The target is an AcrR-family DNA-binding transcriptional regulator from Actinomycetes, possibly just one domain of the protein.

Target sequence: MPRVPSSVHGVVTSRNAAATQQRILEQAQRQFAQYGYATITVKGVADAAGVSPNLITRYFGSKEGLFLAATRVEIPVADSFDGDRAELGTRLAASIVQRWFGAPGEDPLHRYLRDSGLDDAEARSRAAAIDAFVLGVSTRRRVLRAELGDPGDLQAWLATTIQRLADG

The starting design is a 75-residue minibinder: MSDEEIELQLNMLRNGIKSLDIDKMPPEEVRRILAHIFKALAQHAVFYGDSPVSPESVKEIFSMALEKQAELERR

Here is the predicted structure of the unmutated complex.
């Protein structure tokens, strides 16, 4: 049933192209995992996937684009963006509260990922540093929440500490 | 995502860092690749940190990425 959705209005059907893209990604993932970014070539991935190097460049742009696609983390996000725009505020607020006050996923990384309106490099740097820092202070988590009580105060303290680590 | 898939993804990041040759590669490309790796590590920590595969590997790879970034900045 080769039907092209309007959003993928190319010369290839979306199902055939998607299956081919997935095959390329699986080969790329194996090679990146075994040999690393700098060592692999688009041609090596193409040969393993049974496609031309030009097709990989068309789908992914470059080796860097292929690496970004291959390392994309599948995020089990709730359906926060599904539904009527009129209810977006309620859905997003519920998702935010769930992440901040829920079980172990209340890590400040959730906050920074959702606030990605900042420069992408800055947001990534803060997110990476938060996880390492929070692991180091996890035995003090209950005390810190009791002392600060307000998620905004906790966020400000963590942001300050992360900046010092990043300046290091 | 299965434990095997998580391990594969973490291996891509680990060996991605190990393969970066800061003497031969353009510095901006190295910076962009490290930025992707930092983001992927954070996402793994947030969404898959409960997997027995993730916690020590994420911590190790994060340390490697920081050292590679510091090595680049010393040039």
């Amino acid at each position: 049933m080769p039907r092209v959705p309007s959003s993928v209005h190319g010369v290839v059907t979306s199902r055939n192209a998607a299956a081919t893209q997935q095959r390329i990604l699986e080969q790329a993932q194996r090679q990146f995992a075994q040999y690393g970014y700098a060592t692999i070539t688009v041609k090596g991935v193409a040969d393993a996937a049974g496609v031309s190097p030009n097709l990989i460049t068309r789908y992914f742009g470059s080796k860097e684009g292929l690496f970004l696609a291959a390392t994309r983390v599948e995020i089990p996000v709730a359906d926060s963006f599904d539904g009527d725009r009129a209810e977006l505020g309620t859905r997003l607020a519920a998702s935010i509260v769930q992440r901040w006050f829920g079980a172990p996923g209340e890590d400040p990384l959730h906050r920074y990922l959702r606030d990605s309106g900042l420069d992408d490099a800055e947001a990534r740097s803060r997110a990476a540093a938060i996880d390492a820092f929070v692991l180091g202070v996890s035995t003090r988590r209950r005390v810190l929440r009791a002392e600060l009580g307000d998620p905004g105060d906790l966020q400000a303290w963590l942001a300050t500490t992360i900046q010092r680590l990043a300046d290091g | 995502m299965s434990d095997e898939e998580i391990e594969l993804q973490l291996n891509m990041l680990r060996n991605g860092i190990k393969s970066l040759d800061i003497d031969k590669m353009p510095p901006e490309e190295v910076r962009r690749i490290l930025a992707h790796i930092f983001k992927a590590l954070a996402q793994h920590a947030v969404f898959y940190g409960d997997s027995p595969v993730s916690p020590e590997s994420v911590k190790e790879i994060f340390s490697m990425a920081l050292e590679k970034q510091a090595e680049l900045e010393r040039r």

The site spans two largely helical stretches of the target, Q29 to T39 and E64 to T71, and the loop from R72 to P76. The binder lays its first two helices across this surface. All structures and binding changes here are computed, not measured. Each candidate is made by mutating the best design so far and is compared with it.

Q: Do R to D at position 32 and V to R at position 58 together favour or disfavour binding?

A: They are predicted to disfavour it strongly, with no reliable pose. Binder R32 forms a salt bridge with target E64, so aspartate probably turns attraction into repulsion. Binder V58 has no stable contact, but the two effects cannot be separated.

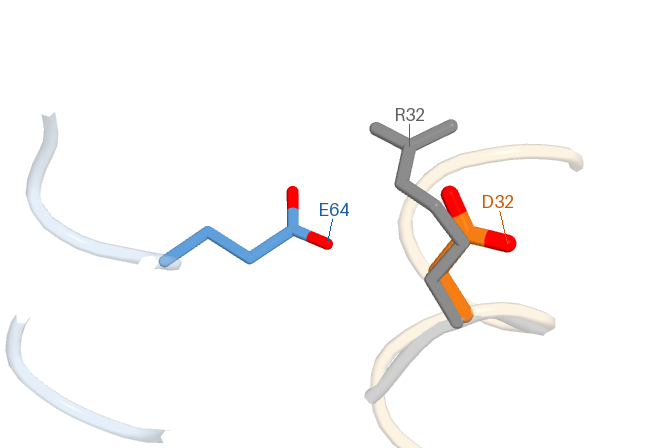
R to D at position 32 beside target E64, overlaid on the earlier pose, with the old side chain gray, the new one orange and the target blue. Throughout, dashed lines are the polar contacts of just the one model drawn; some don't hold up in repeat predictions, and the text doesn't count them.

Q: Is Q to N at position 9 better, worse or a tie?

A: Far worse, as modelled, and the binder's placement becomes uncertain. Binder Q9 only grazes target Q29 and A70 to V73. Asparagine keeps the amide with less reach, though such light contacts hardly explain so large a drop.

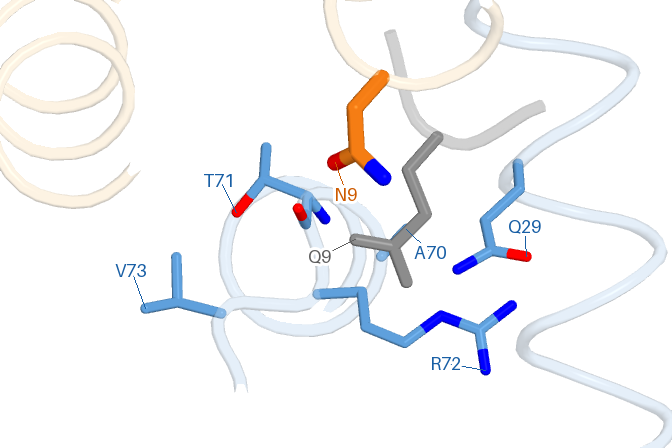
Q to N at position 9, with target Q29 and A70 to V73.

Q: Should we expect F to W at position 62 to weaken binding?

A: No, predicted binding is about the same, so the starting design stays. The pose shifts, but neither ring, on the binder's third helix, makes lasting contact with the target.

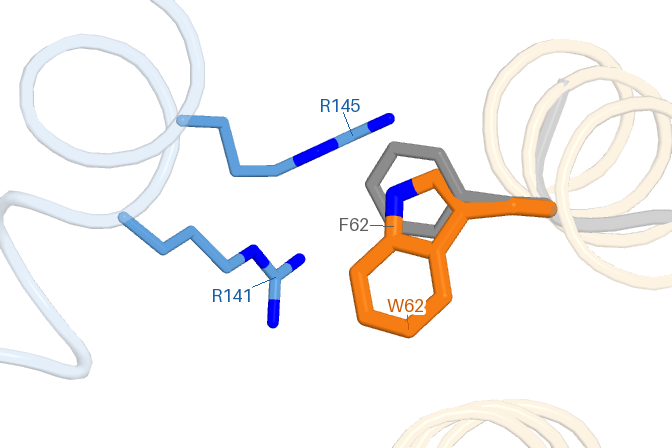
F to W at position 62 in the new pose, with target R141 and R145.

Q: Should M to I at position 12 be avoided?

A: No, it boosts predicted binding and becomes the best design so far. Like methionine, isoleucine packs against target Q29, F32, A33 and T71, but it trades A70 for F67. Its compact, branched shape may suit this hydrophobic patch. As the pose adjusts, binder H44 also meets target V73.

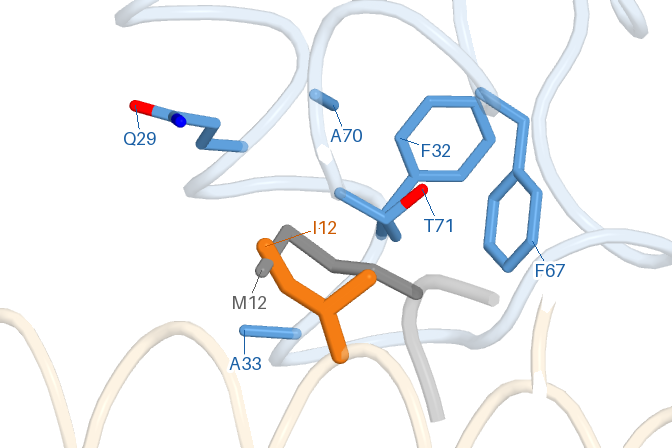
M to I at position 12, with target Q29, F32, A33, F67, A70 and T71.

Q: True or false: I to T at position 12 changes binding very little.

A: False; predicted binding deteriorates sharply and no dependable pose emerges. Threonine is also branched, but smaller and polar. It probably underfills the space by target F32 and F67 while burying a hydroxyl.

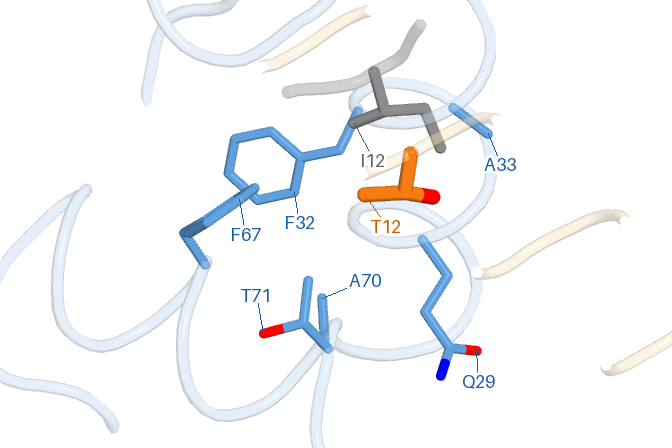
I to T at position 12, with target Q29, F32, A33, F67, A70 and T71.

Q: How do S to Y at position 19 and V to Q at position 46 affect binding?

A: The model strongly disfavours the pair and cannot place the binder confidently. Binder S19 sits against target G36 and hydrogen-bonds to the backbone of Y37 and A38, where tyrosine may not fit. Binder V46 lacks steady contact, though its mutation could contribute.

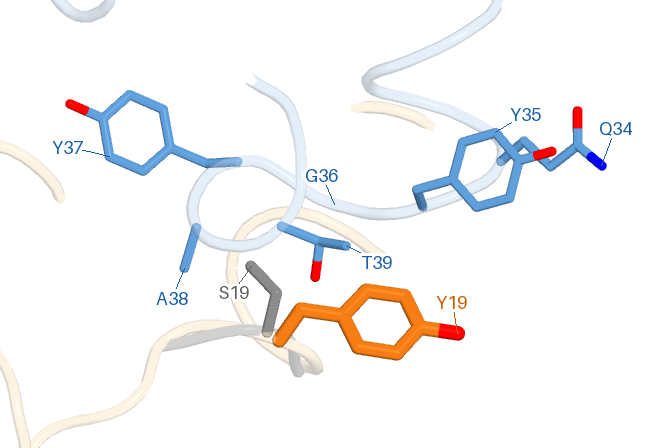
S to Y at position 19, overlaid on the earlier pose, with target Q34 to T39.

Q: Better, worse or tie: M to D at position 1 with L to E at position 20?

A: Predicted to be far worse, again without a trustworthy pose. Binder M1 brushes target E74, and binder L20 brushes target Y37 and A38. One new acid may repel E74 and the other may sit poorly by nonpolar groups, but neither is tested alone.

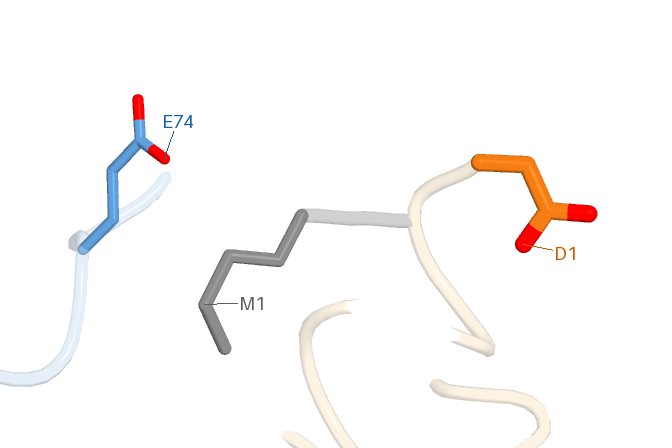
M to D at position 1, overlaid on the earlier pose, with target E74.

Q: Is L to Y at position 8 expected to bind worse than the best design so far?

A: Yes, much worse in the prediction. Leucine lightly touches target Q29 and A33. Tyrosine hydrogen-bonds to Q29, but in a different pose, suggesting that the original arrangement cannot easily hold its ring.

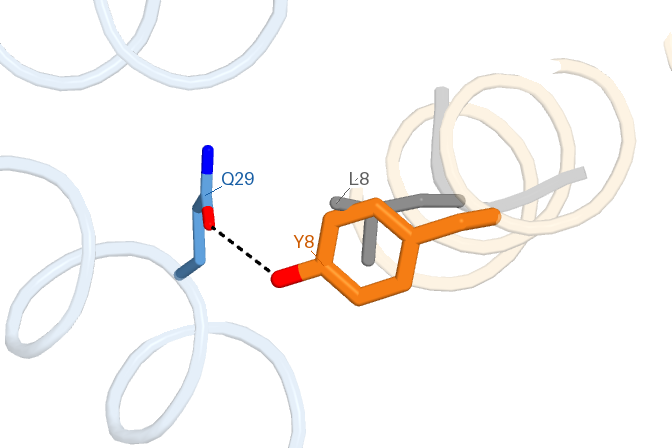
L to Y at position 8 in the new pose, with target Q29.

Q: Should Q to N at position 9 with Y to F at position 48 be avoided?

A: Yes, modelled binding drops. Binder N9 no longer reaches target T71 or R72. Binder F48 still packs against target V73 but loses tyrosine's hydrogen bond to the E74 backbone. Either loss could matter.

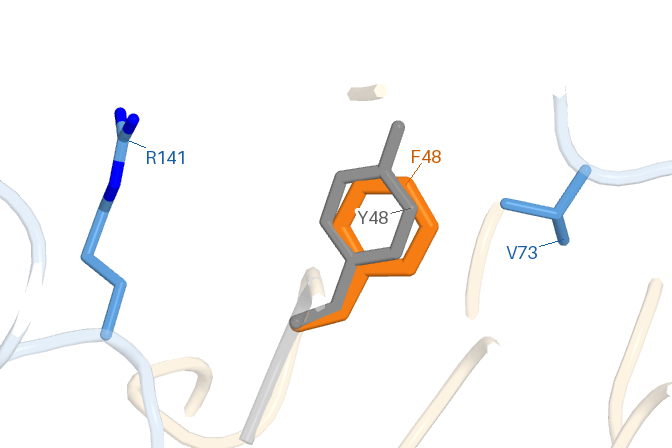
Y to F at position 48 in the new pose, with target V73 and R141.

Q: True or false: H to R at position 36 makes little difference.

A: False; predicted binding improves, and the mutation is carried forward. Histidine hydrogen-bonds to target E64 and packs against L68. Arginine gives up that bond but lies across target F67, L68 and T71. Its long, flexible stem may cover this surface better.

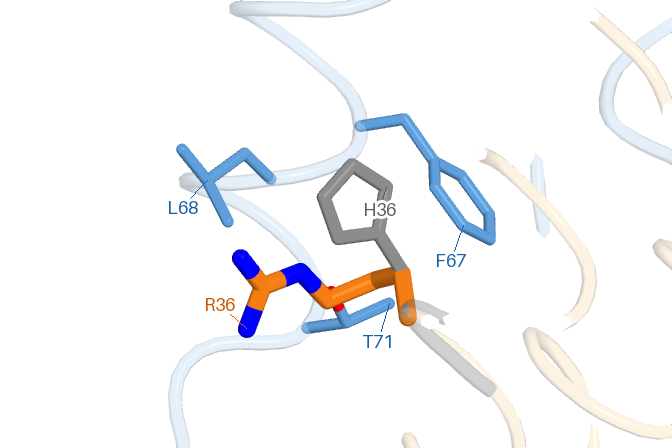
H to R at position 36 in the new pose, with target F67, L68 and T71.

Q: Does R to F at position 36 favour binding?

A: It heavily disfavours predicted binding. Phenylalanine keeps target F67 and L68 but exchanges T71 for E64. Binder Q9 loses a hydrogen bond to the target's R72 backbone, and binder R32 stops packing against E64. A rigid, nonpolar ring seems to unsettle neighbouring contacts.

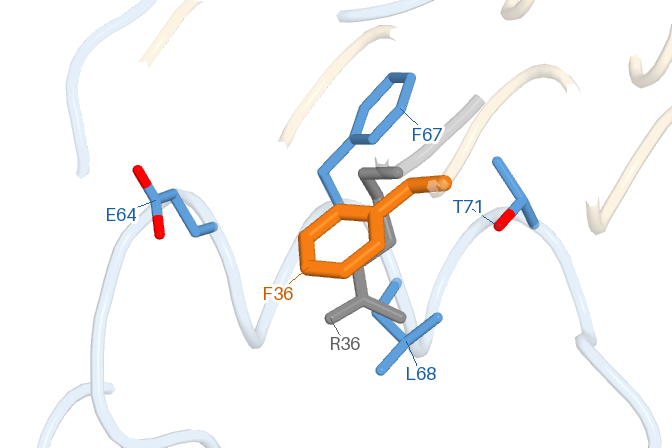
R to F at position 36, with target E64, F67, L68 and T71.

Q: Would you tag I to Y at position 33 better, worse or tie?

A: Far worse, by prediction. Isoleucine nestles among target Y37, E64 and F67, while tyrosine loses E64. Despite gains elsewhere, binder M25 and E29 lose their contacts with target Y37, and binder S19 its packing with A38. The larger ring probably pries this region apart.

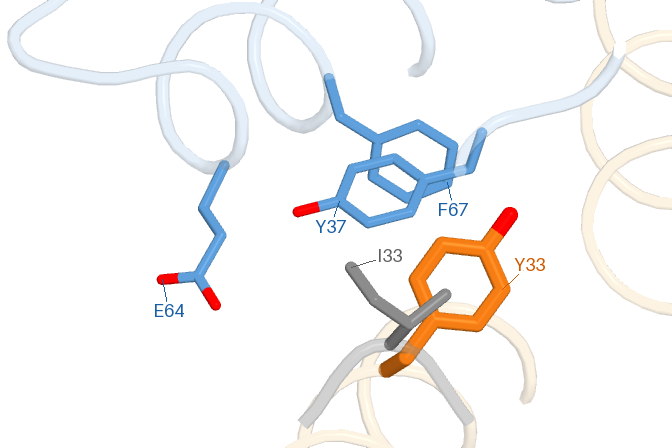
I to Y at position 33, with target Y37, E64 and F67.

Q: In deciding what to keep, should we expect L to F at position 8 to bind worse?

A: Yes, the computed result is much worse. Phenylalanine packs more closely against target Q29 and A33, but binder I12 loses target F32 and F67, and binder Q9 its bond to the R72 backbone. As with tyrosine, extra bulk here appears to displace the binder.

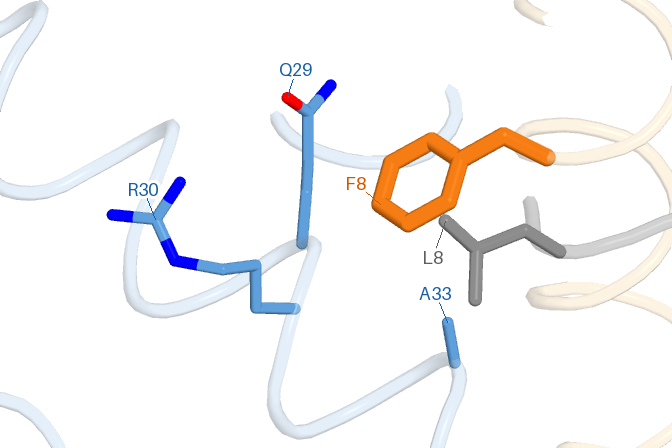
L to F at position 8, with target Q29, R30 and A33.

Q: Should V to F at position 46 be avoided?

A: Not necessarily; it is predicted to be about neutral, and valine stays. The pose moves, but neither side chain holds a contact with the target.

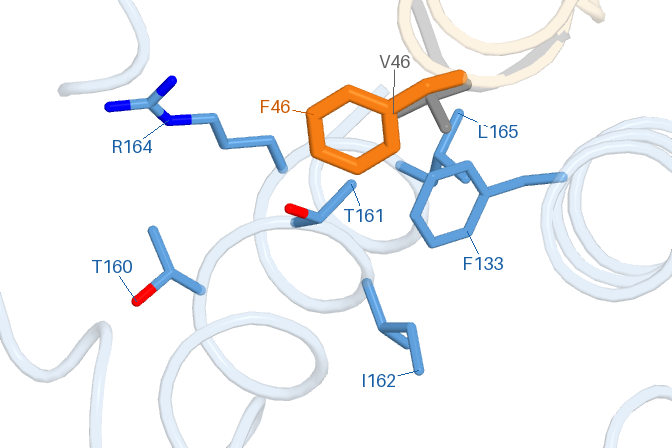
V to F at position 46 in the new pose, with target F133, T160 to I162, R164 and L165.

Q: True or false: R to K at position 32 with Q to M at position 69 leaves binding much the same.

A: False; modelled binding deteriorates. Lysine keeps the charge but loses the salt bridge to target E64, and binder I33 also slips off E64. Binder position 69 has no stable contact either way, so the lysine is the likelier cause, though this is unproven.

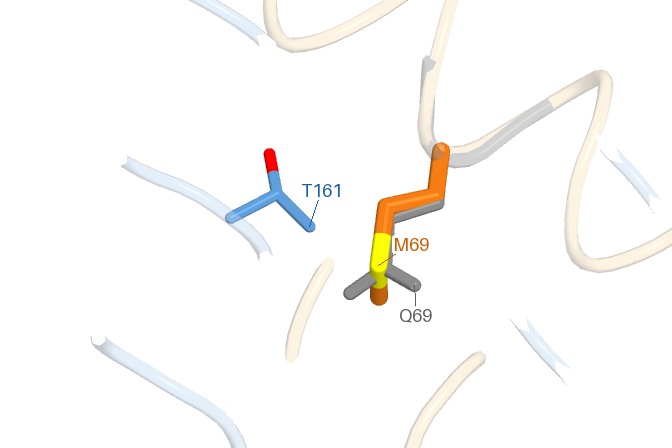
Q to M at position 69 in the new pose, with target T161.

Q: Do G to S at position 16 and A to V at position 40 favour or disfavour binding?

A: They favour predicted binding, and both are kept. Glycine only skims target G36 and Y37; serine packs against both and F67, and hydrogen-bonds to the Y37 backbone. Valine turns alanine's faint touch on target T71 into packing. Binder R36 gains a bond to the target's L68 backbone, although it and binder L13 lose packing with T71. Both mutations plausibly fill small gaps, and the credit cannot be divided.

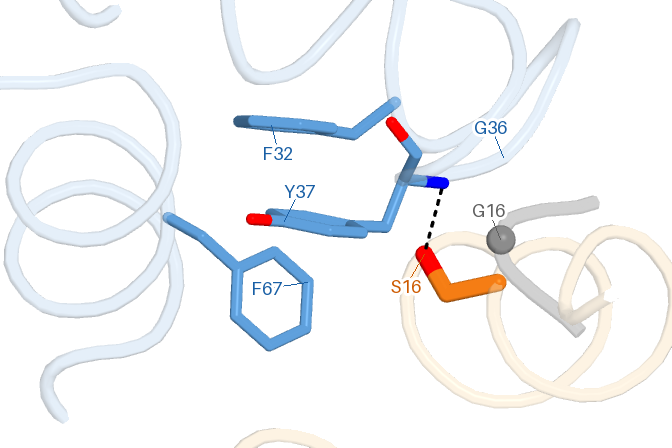
G to S at position 16, with target F32, G36, Y37 and F67.

Q: Better, worse or tie: H to E at position 44 with V to S at position 46?

A: Worse, as predicted by the model. Glutamate loses histidine's slight contact with target V73, and binder position 46 remains out of contact. Binder Q9 lets go of target A70 and T71, and binder Y48 of V73. Two polar replacements may disturb the second helix, but the cause is unclear.

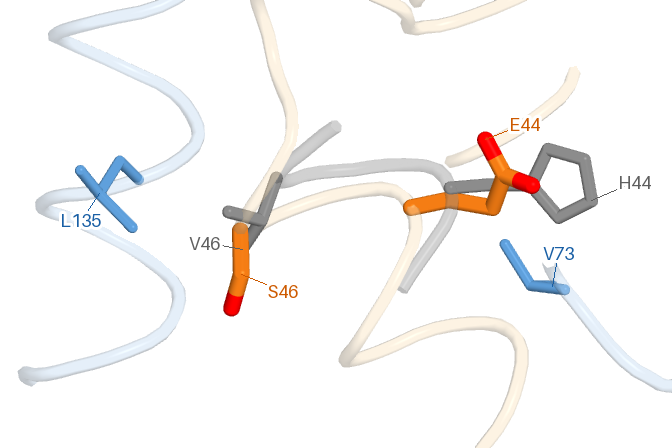
H to E at position 44 and V to S at position 46 in the new pose, with target V73 and L135.

The best design overall carries M to I at position 12, G to S at position 16, H to R at position 36 and A to V at position 40. It is predicted to bind far better than the start, with a confidently modelled interface.

Final sequence: MSDEEIELQLNILRNSIKSLDIDKMPPEEVRRILARIFKVLAQHAVFYGDSPVSPESVKEIFSMALEKQAELERR

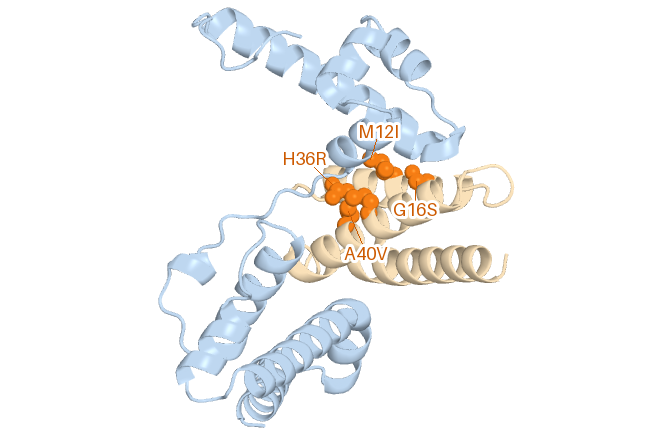
The final complex, with the target pale blue, the binder pale orange and the mutated side chains as orange spheres.

The predictions favour a binder that surrounds target F32, Y37 and F67 with branched hydrophobic side chains, here I12, I33 and I37. Small serines at binder positions 16 and 19 bond to the target backbone at Y37 and, for the latter, A38. Arginine suits position 32, opposite target E64, and position 36, along target F67, L68 and T71, with binder V40 packing nearby. At the edge, binder Q9 bonds to the target's A70 backbone and binder Y48 to that of E74, while binder F47 covers target I75 and P76.

They disfavour aromatic rings at binder positions 8 and 33, phenylalanine at 36, threonine at 12 and asparagine at 9. Paired mutations suggest, less firmly, avoiding bulk at 19, replacement of R32 and acids near target E64 or E74. Larger side chains at the non-contacting positions 46 and 62 bring no predicted gain.